The target is UPF0235 protein ENG10_03385 from a Candidatus Bathyarchaeota archaeon.

Target sequence: MKNSECAVSIKETKEGTIIKVYVKPKSKRFSIKFENNEIIVHCTEPPIKGRANREIEKKLSKIFKVKTIILSGHSSQHKYILIQGLSFEKVKHVLSNFESKGRTVSS

Starting nanobody, numbered sequentially along the chain: QVQLVESGGGLVQAGGSLTLSCVASGRGFSIRPMGWFRQAPGKEREFVAAINPFGDDTNYADSVKGRFTISRDDAKNTVYLQMNSLKPEETAVYYCAAQKLGAGPFTLSTVAYWGQGTQVTVSS

In silico complex, binder last:
Amino acid sequence: MKNSECAVSIKETKEGTIIKVYVKPKSKRFSIKFENNEIIVHCTEPPIKGRANREIEKKLSKIFKVKTIILSGHSSQHKYILIQGLSFEKVKHVLSNFESKGRTVSS
Amino acid sequence: QVQLVESGGGLVQAGGSLTLSCVASGRGFSIRPMGWFRQAPGKEREFVAAINPFGDDTNYADSVKGRFTISRDDAKNTVYLQMNSLKPEETAVYYCAAQKLGAGPFTLSTVAYWGQGTQVTVSS
Repeated sequence: MKNSECAVSIKETKEGTIIKVYVKPKSKRFSIKFENNEIIVHCTEPPIKGRANREIEKKLSKIFKVKTIILSGHSSQHKYILIQGLSFEKVKHVLSNFESKGRTVSS
Repeated sequence: QVQLVESGGGLVQAGGSLTLSCVASGRGFSIRPMGWFRQAPGKEREFVAAINPFGDDTNYADSVKGRFTISRDDAKNTVYLQMNSLKPEETAVYYCAAQKLGAGPFTLSTVAYWGQGTQVTVSS
């Protein structure tokens, strides 16, 4: 993940780090990818009655091991999500490790 | 536990411009959607503009699109409303608002914190 892509999609605040994501629902598995200055979240639930939103918050909270909250974009594929209490660098590190593991998990 | 203080209101001639500021104190400004509402005498408080925490998504009431611009400066904990081509019917008290975390649309019912308001008077 390039530094310029991080700056466009990741913003550190005093309360934690906000990430801007593009959500692709109804995928075969939950995954995170980086394309063209975007963080793309593939989730398995359909985008109805908040199901995709609940899955995203649940899965991201497990990945980051802190509370995550969708701050805006609840009815949009573009969502803004607070990763509570983590710095820009920690969030960047976790995202980079998860993407690598998702693409290369064979062990 | 966010306190909001508006400033920049005053008297302006129709067709003129005015910039409102809203300074937030306390915690949580940077993660909240912020907005402006206004209330003319005898009328209900109405939505004017909103901006998301990232600063890249804005919404405006139809009556002000193209004339008003909302922006935020998180380093200064400040939200701005630039008002151009003002009309007499825009005379009102303008209120800064911070939205509840995790709320959907920015409406009166989803506001968590209000400022005290600043008077804008547009004379013909």

Every structure and binding outcome here came from prediction, with nothing measured experimentally.

With I31->Y in CDR1, the binder was predicted to hold the target much less firmly. The original isoleucine lay against target residues T13, E15 and L82, whereas the tyrosine variant could not be placed on the target with confidence. A long aromatic ring with a polar tip may have been too much for that space. The starting sequence remained the working design.

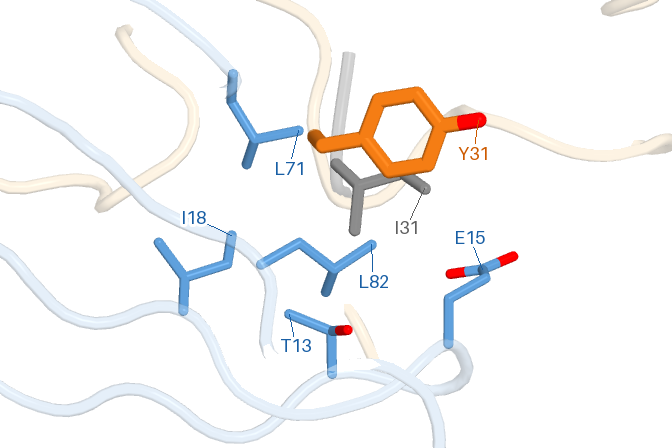
I31->Y beside target T13, E15, I18, L71 and L82, with the old side chain in gray, the new one in orange and target residues in blue. These views use one predicted model apiece and draw its polar contacts as dashes; some don't hold up in repeat predictions, and the text doesn't count them.

The variant combining R27->K in CDR1 and D57->F in CDR2 underperformed the working design in predicted binding. The lysine only grazed target E15, as the arginine had, and the phenylalanine lost the aspartate's faint contact with target Y80. Nearby, binder I31 traded target T13 for L71, and binder P53 came off L71. These shifts could not be assigned to either substitution, and neither was kept.

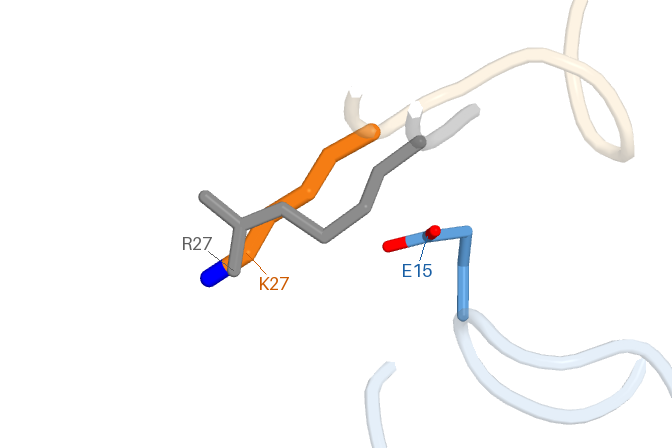
R27->K and target E15.

As a variant of the working design, R27->W was a far weaker binder in the model. R27 had made only marginal contact with target E15, yet with tryptophan there was no reliable bound structure. So small a contact did not explain so large a loss, although the positive charge may have suited the acidic neighborhood.

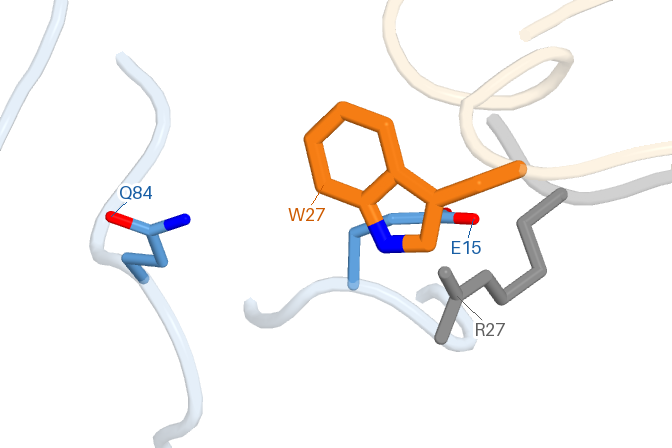
R27->W with target E15 and Q84.

In simulations of the complex, the D56->P variant was predicted to bind much less favorably than the working design. This CDR2 aspartate had formed a salt bridge with target K20, and had both hydrogen-bonded to target Y80 and rested against it. Proline has no charge or side-chain hydrogen-bonding group, and it also constrains the backbone. Any of these differences could have been why the variant's placement became uncertain.

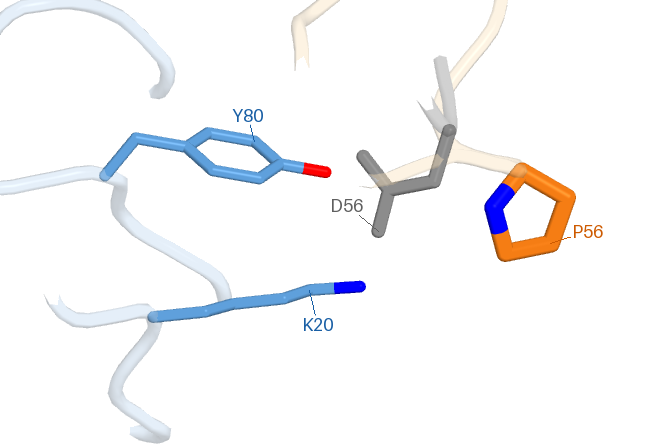
D56->P with target K20 and Y80.

With F54->Y in CDR2, the binder's modelled grip on the target loosened. The phenylalanine had nestled among target V8, S9, I10, K11, I18 and Y80. Tyrosine gained a hydrogen bond to the V8 backbone but stayed packed against only K11 and Y80. Accommodating the hydroxyl probably shifted the ring, at a cost that the new bond did not repay.

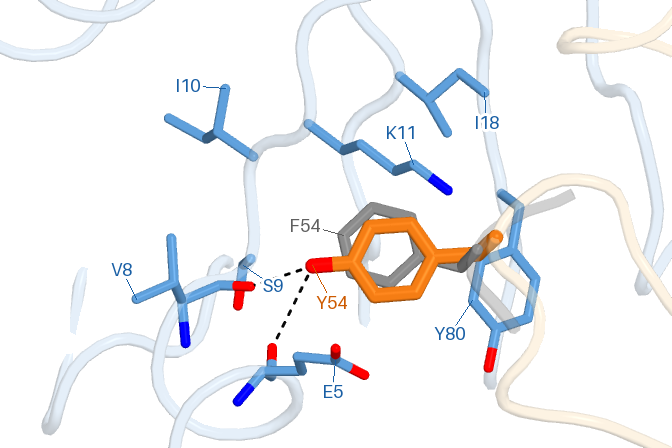
F54->Y among target V8, S9, I10, K11, I18 and Y80.

Predicted binding of the variant carrying G28->N in CDR1 and G102->F in CDR3 fell far short of the working design. Both glycines had made backbone hydrogen bonds, G28 to target E15 and G102 to target H74, and the variant gave no dependable binding geometry. Glycine permits close approaches and backbone angles that other residues resist, so either replacement could have been responsible.

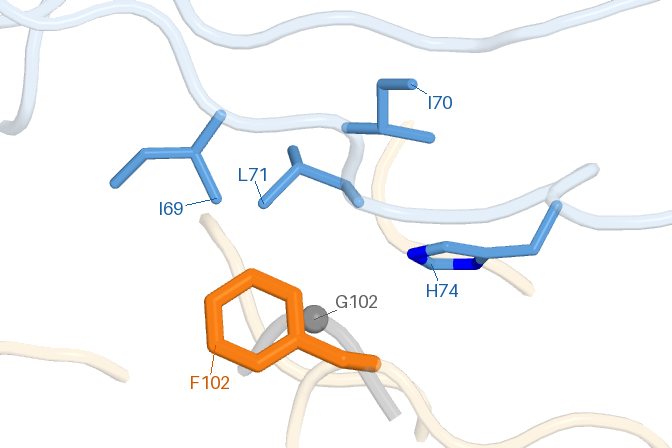
G102->F near target I69, I70, L71 and H74.

The CDR3 substitution G104->N made a stronger predicted binder than the working design. The glycine had only brushed target H74, while asparagine settled its side chain against that histidine. A modest polar side chain plausibly suited this loop residue, adding contact beside the existing backbone bond from binder G102. This variant became the working design.

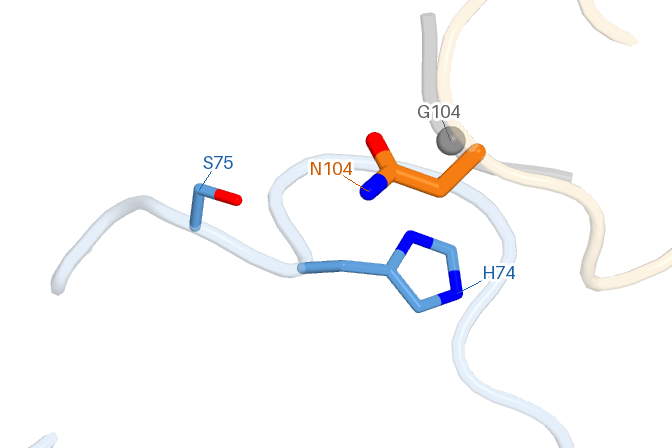
G104->N with target H74 and S75.

In the simulated complex, the variant with S30->T in CDR1 and L101->R in CDR3 was predicted to bind less favorably than the working design. Threonine kept the serine's contact with target T13 and added a hydrogen bond to E15, while position 101 exchanged a light touch on target L71 for one on I69. Binder F54 gained a backbone hydrogen bond to target K11, and binder N77 a hydrogen bond to K14. However, binder I31 moved from T13 to L71, P53 left L71, and G102 lost its bond to H74. The disturbed contacts apparently mattered more than the new ones, and the pair was dropped.

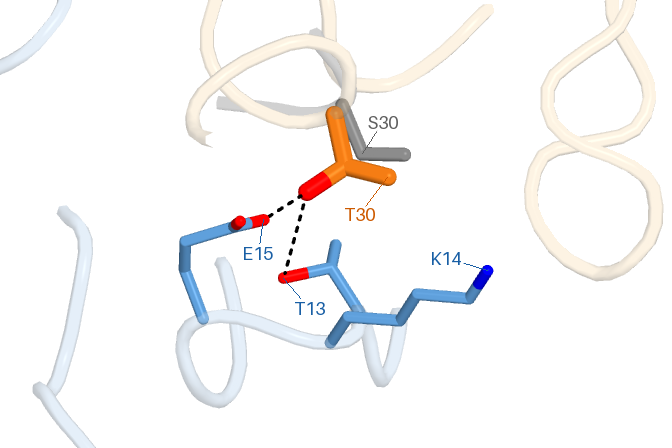
S30->T with target T13, K14 and E15.

With A103->Q in CDR3, the binder was expected to hold the target less firmly. Alanine had sat at the edge of target H74, and glutamine found no lasting partner. The neighboring binder G102 also lost its backbone hydrogen bond to H74, suggesting that the longer side chain unsettled the loop without adding anything in return.

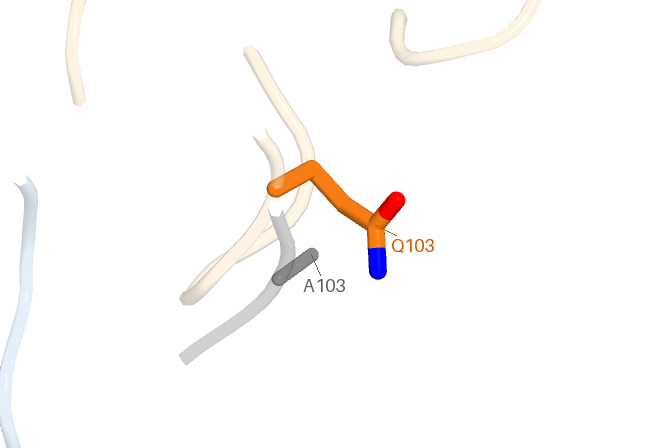
A103->Q, with no target residue close enough to be drawn.

The F54->Y variant, this time on the background containing N104, greatly underperformed the working design in computed binding. Tyrosine again bonded to the backbone of target V8, and now made a backbone hydrogen bond with K11 too. As before, it lay against K11 and Y80 but gave up the phenylalanine's packing with V8, S9, I10 and I18. Broad contact with the ring seemed to count for more here than extra polar bonds.

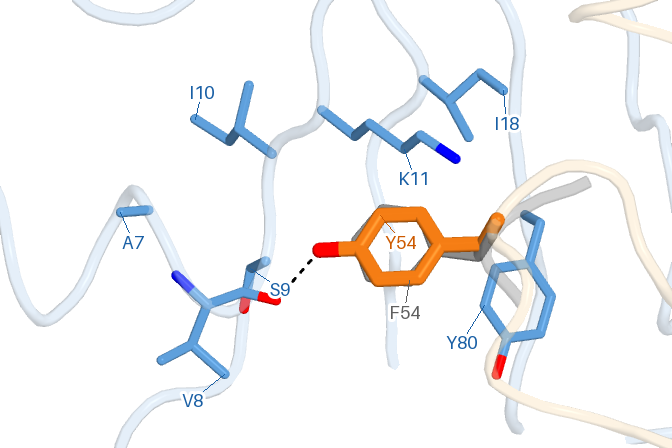
F54->Y on the N104 background, among target V8, S9, I10, K11, I18 and Y80.

Together, S30->D and P33->N in CDR1 gave a stronger predicted binder than the working design. Aspartate stayed against target T13, as serine had, and added a hydrogen bond to the K14 backbone. Asparagine turned the proline's slight contact with target L71 into a hydrogen bond to its backbone. The short polar side chains thus both reached the target's main chain, which may have outweighed placing D30 near the like charge of target E15 and losing the bond from binder G28 to E15. Their separate contributions were unknown, and both entered the working design.

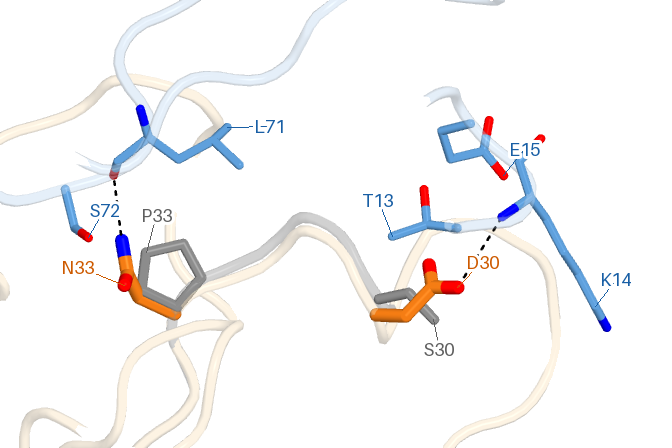
S30->D and P33->N with target T13, K14, E15, L71 and S72.

In simulations, the I31->G variant was expected to bind far less favorably than the working design. Isoleucine had filled the space by target T13, E15 and L82, while glycine merely skimmed T13, I18 and L71. Binder D30 gained contact with target K14, but binder F54 lost a contact it had acquired with K20, and binder R72 came near the similarly charged target K11. Removing the side chain likely left a hollow and let the binder shift.

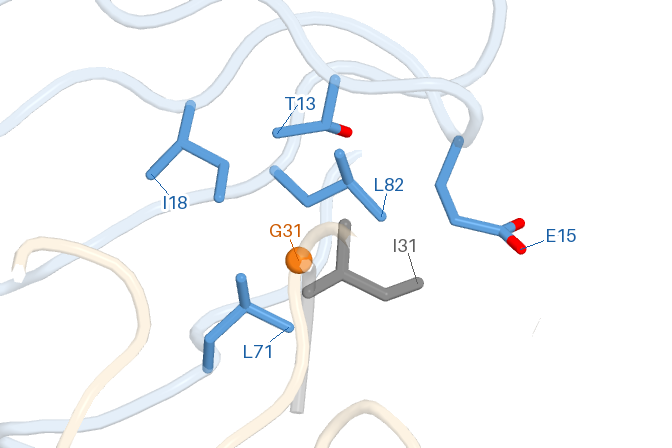
I31->G with target T13, E15, I18, L71 and L82.

With R27->I and N33->Y, the binder held the target much less firmly in the model. In the working design, R27 had by now formed a salt bridge with target E15, whereas isoleucine made no consistent contact. Tyrosine leaned on target S72 in place of the asparagine's hydrogen bond to the L71 backbone. Each substitution removed a polar interaction, so either could have caused the decline.

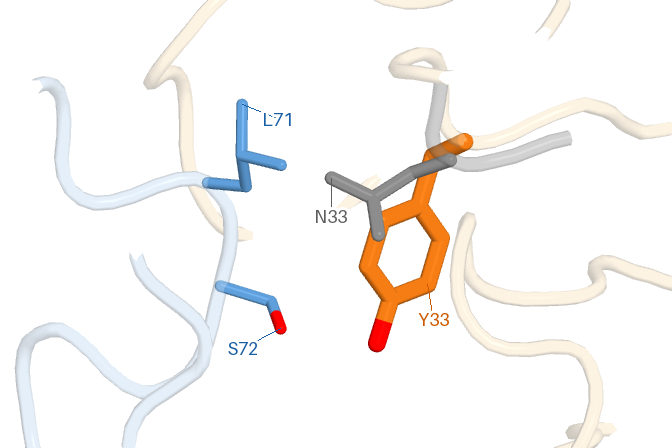
N33->Y with target L71 and S72.

The L101->P variant in CDR3 outperformed the working design in predicted binding. Like leucine, proline made only glancing contact with target L71. The gains appeared in CDR1, where binder D30 formed a salt bridge with target K14 and I31 added packing against L71. Proline may have stiffened CDR3 in a shape that seated the whole binder better, though its own contacts did not show this. It was carried into the working design.

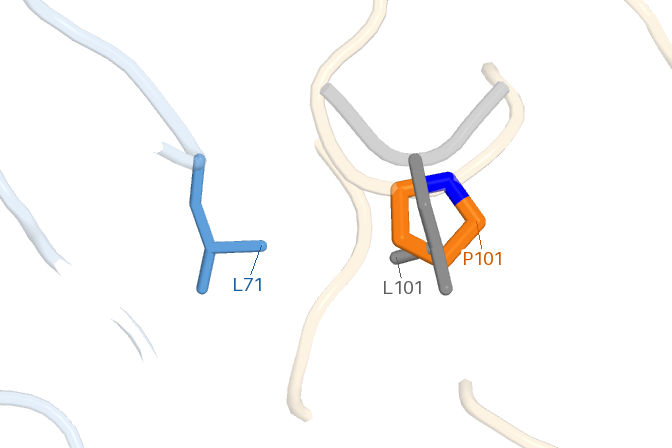
L101->P and target L71.

The combination of G28->L and F54->I was a weaker modelled binder than the working design. Leucine pressed against target E15, which glycine had by then only just reached. Isoleucine retained the phenylalanine's contacts with target K11, I18 and Y80 but not those with S9, I10 and K20. Binder D30 lost its bond to the K14 backbone, I31 its contact with T13, and P53 its backbone bond to K11. A smaller side chain at 54 may have underfilled the site, but the leucine could also have contributed.

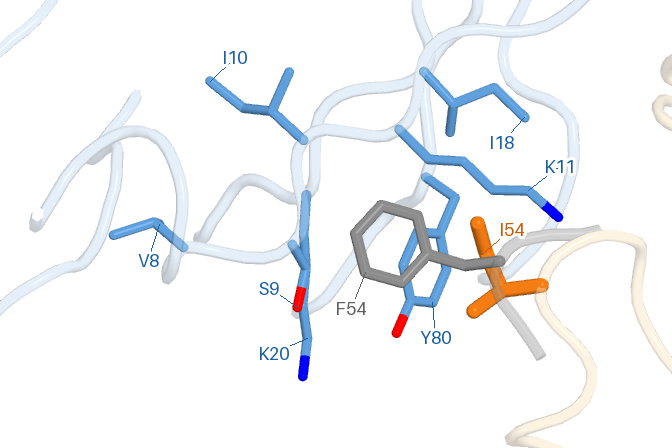
F54->I among target S9, I10, K11, I18, K20 and Y80.

In the computed complex, the I31->F variant bound much less favorably than the working design. Phenylalanine kept the isoleucine's contacts with target E15, L71 and L82 but lost T13. Binder N33 and P53 both lost their hold on L71, and binder R72 approached the positive charge of target K11. Taken with the tyrosine and glycine variants, this suggested that position 31 needed the right size and shape as well as hydrophobicity.

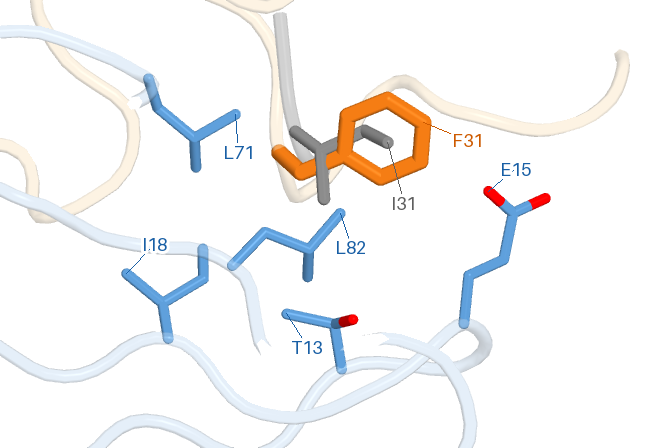
I31->F with target T13, E15, I18, L71 and L82.

With G102->F and N104->G, the binder's predicted hold on the target weakened sharply. Phenylalanine lay against target I69 instead of making the glycine's backbone bond to H74, and the return to glycine at 104 removed the other contact with that histidine. Binder I31 left target T13, N33 and P53 left L71, and R72 drew near the like charge of K11. New contacts from binder D30 and D74 to target K14 did not appear to compensate. Releasing H74 may have let the interface slide, though the substitutions' effects could not be separated.

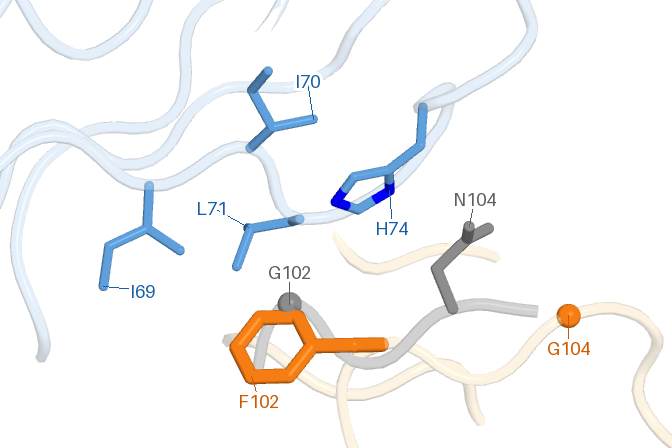
G102->F and N104->G near target I69, I70, L71 and H74.

The variant pairing F54->W with G102->E fell well below the working design in predicted binding. Tryptophan touched the same target residues as phenylalanine, but the adjacent binder P53 lost its backbone hydrogen bond to target K11. Glutamate at 102 met the hydrophobic target I69 and gave up the bond to H74. Crowding by the larger ring and a poorly placed charge were both plausible causes.

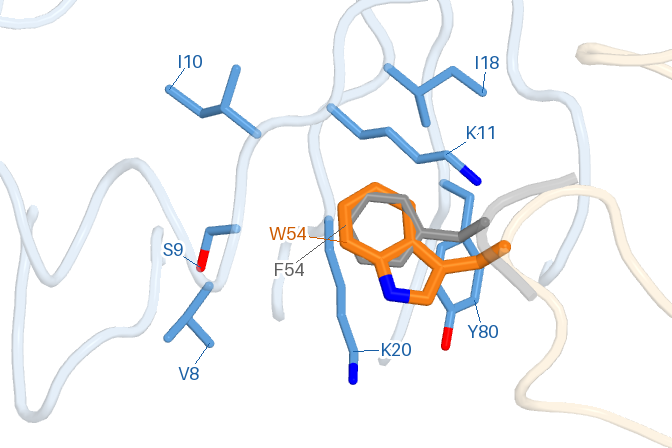
F54->W among target S9, I10, K11, I18, K20 and Y80.

The variant with G28->N and F54->D was a far weaker predicted binder than the working design. G28 had been just within reach of target E15, and F54 had spanned S9, I10, K11, I18, K20 and Y80, but the variant yielded no trustworthy complex. A small charged side chain was probably a poor replacement for the ring, even with lysines nearby. However, the earlier variant containing N28 had also lacked a clear placement, so the aspartate could not be singled out.

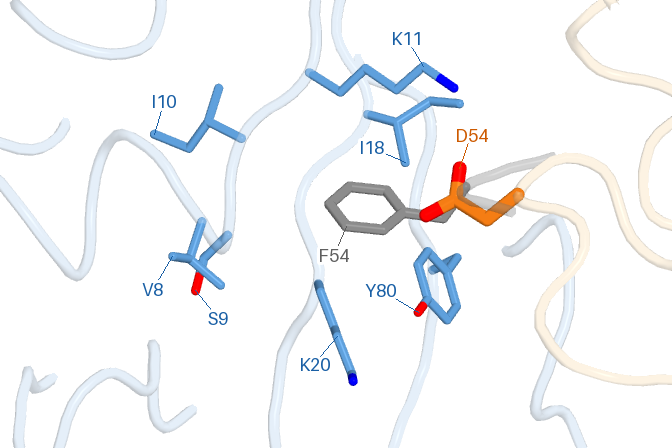
F54->D among target S9, I10, K11, I18, K20 and Y80.

The best design overall carried S30->D, P33->N, L101->P and G104->N. It was predicted to bind far better than the starting nanobody, and its interface was modelled with confidence.

Final sequence: QVQLVESGGGLVQAGGSLTLSCVASGRGFDIRNMGWFRQAPGKEREFVAAINPFGDDTNYADSVKGRFTISRDDAKNTVYLQMNSLKPEETAVYYCAAQKPGANPFTLSTVAYWGQGTQVTVSS

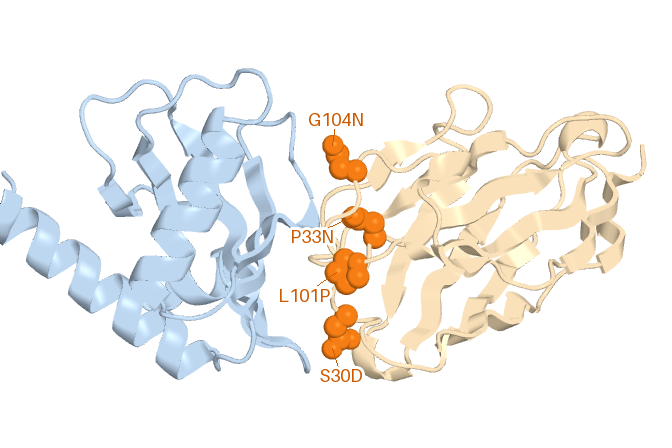
The final complex, with the target in pale blue, the binder in pale orange and the side chains that differ from the start as orange spheres.

For this target, the predictions favored a closely fitted hydrophobic center. Binder position 54 did best as phenylalanine, spread across target S9, I10, K11, I18, K20 and Y80. Position 31 did best as isoleucine, between target T13, E15, L71 and L82. Binder P53 supported them by lying against L71 and making a backbone bond to K11.

Around that center, the models favored short polar side chains with specific partners. Binder D56 paired with target K20 and Y80, framework D74 with K11, D30 with K14, and N33 with the L71 backbone, although D30 and N33 were only introduced together. In CDR3, the preferred arrangement was proline at 101, glycine at 102 bonding through its backbone to target H74, a small residue at 103, and asparagine at 104 against the same histidine.

The predictions argued against aromatic rings or glycine at 31, tyrosine at 54, proline at 56, tryptophan at 27 and glutamine at 103. Other replacements of binder R27 and F54, and those of G28 and G102, also fared poorly, but were tested only in pairs. Added hydrogen bonds tended to accompany better predicted binding only when the central packing and the hold on target H74 stayed intact.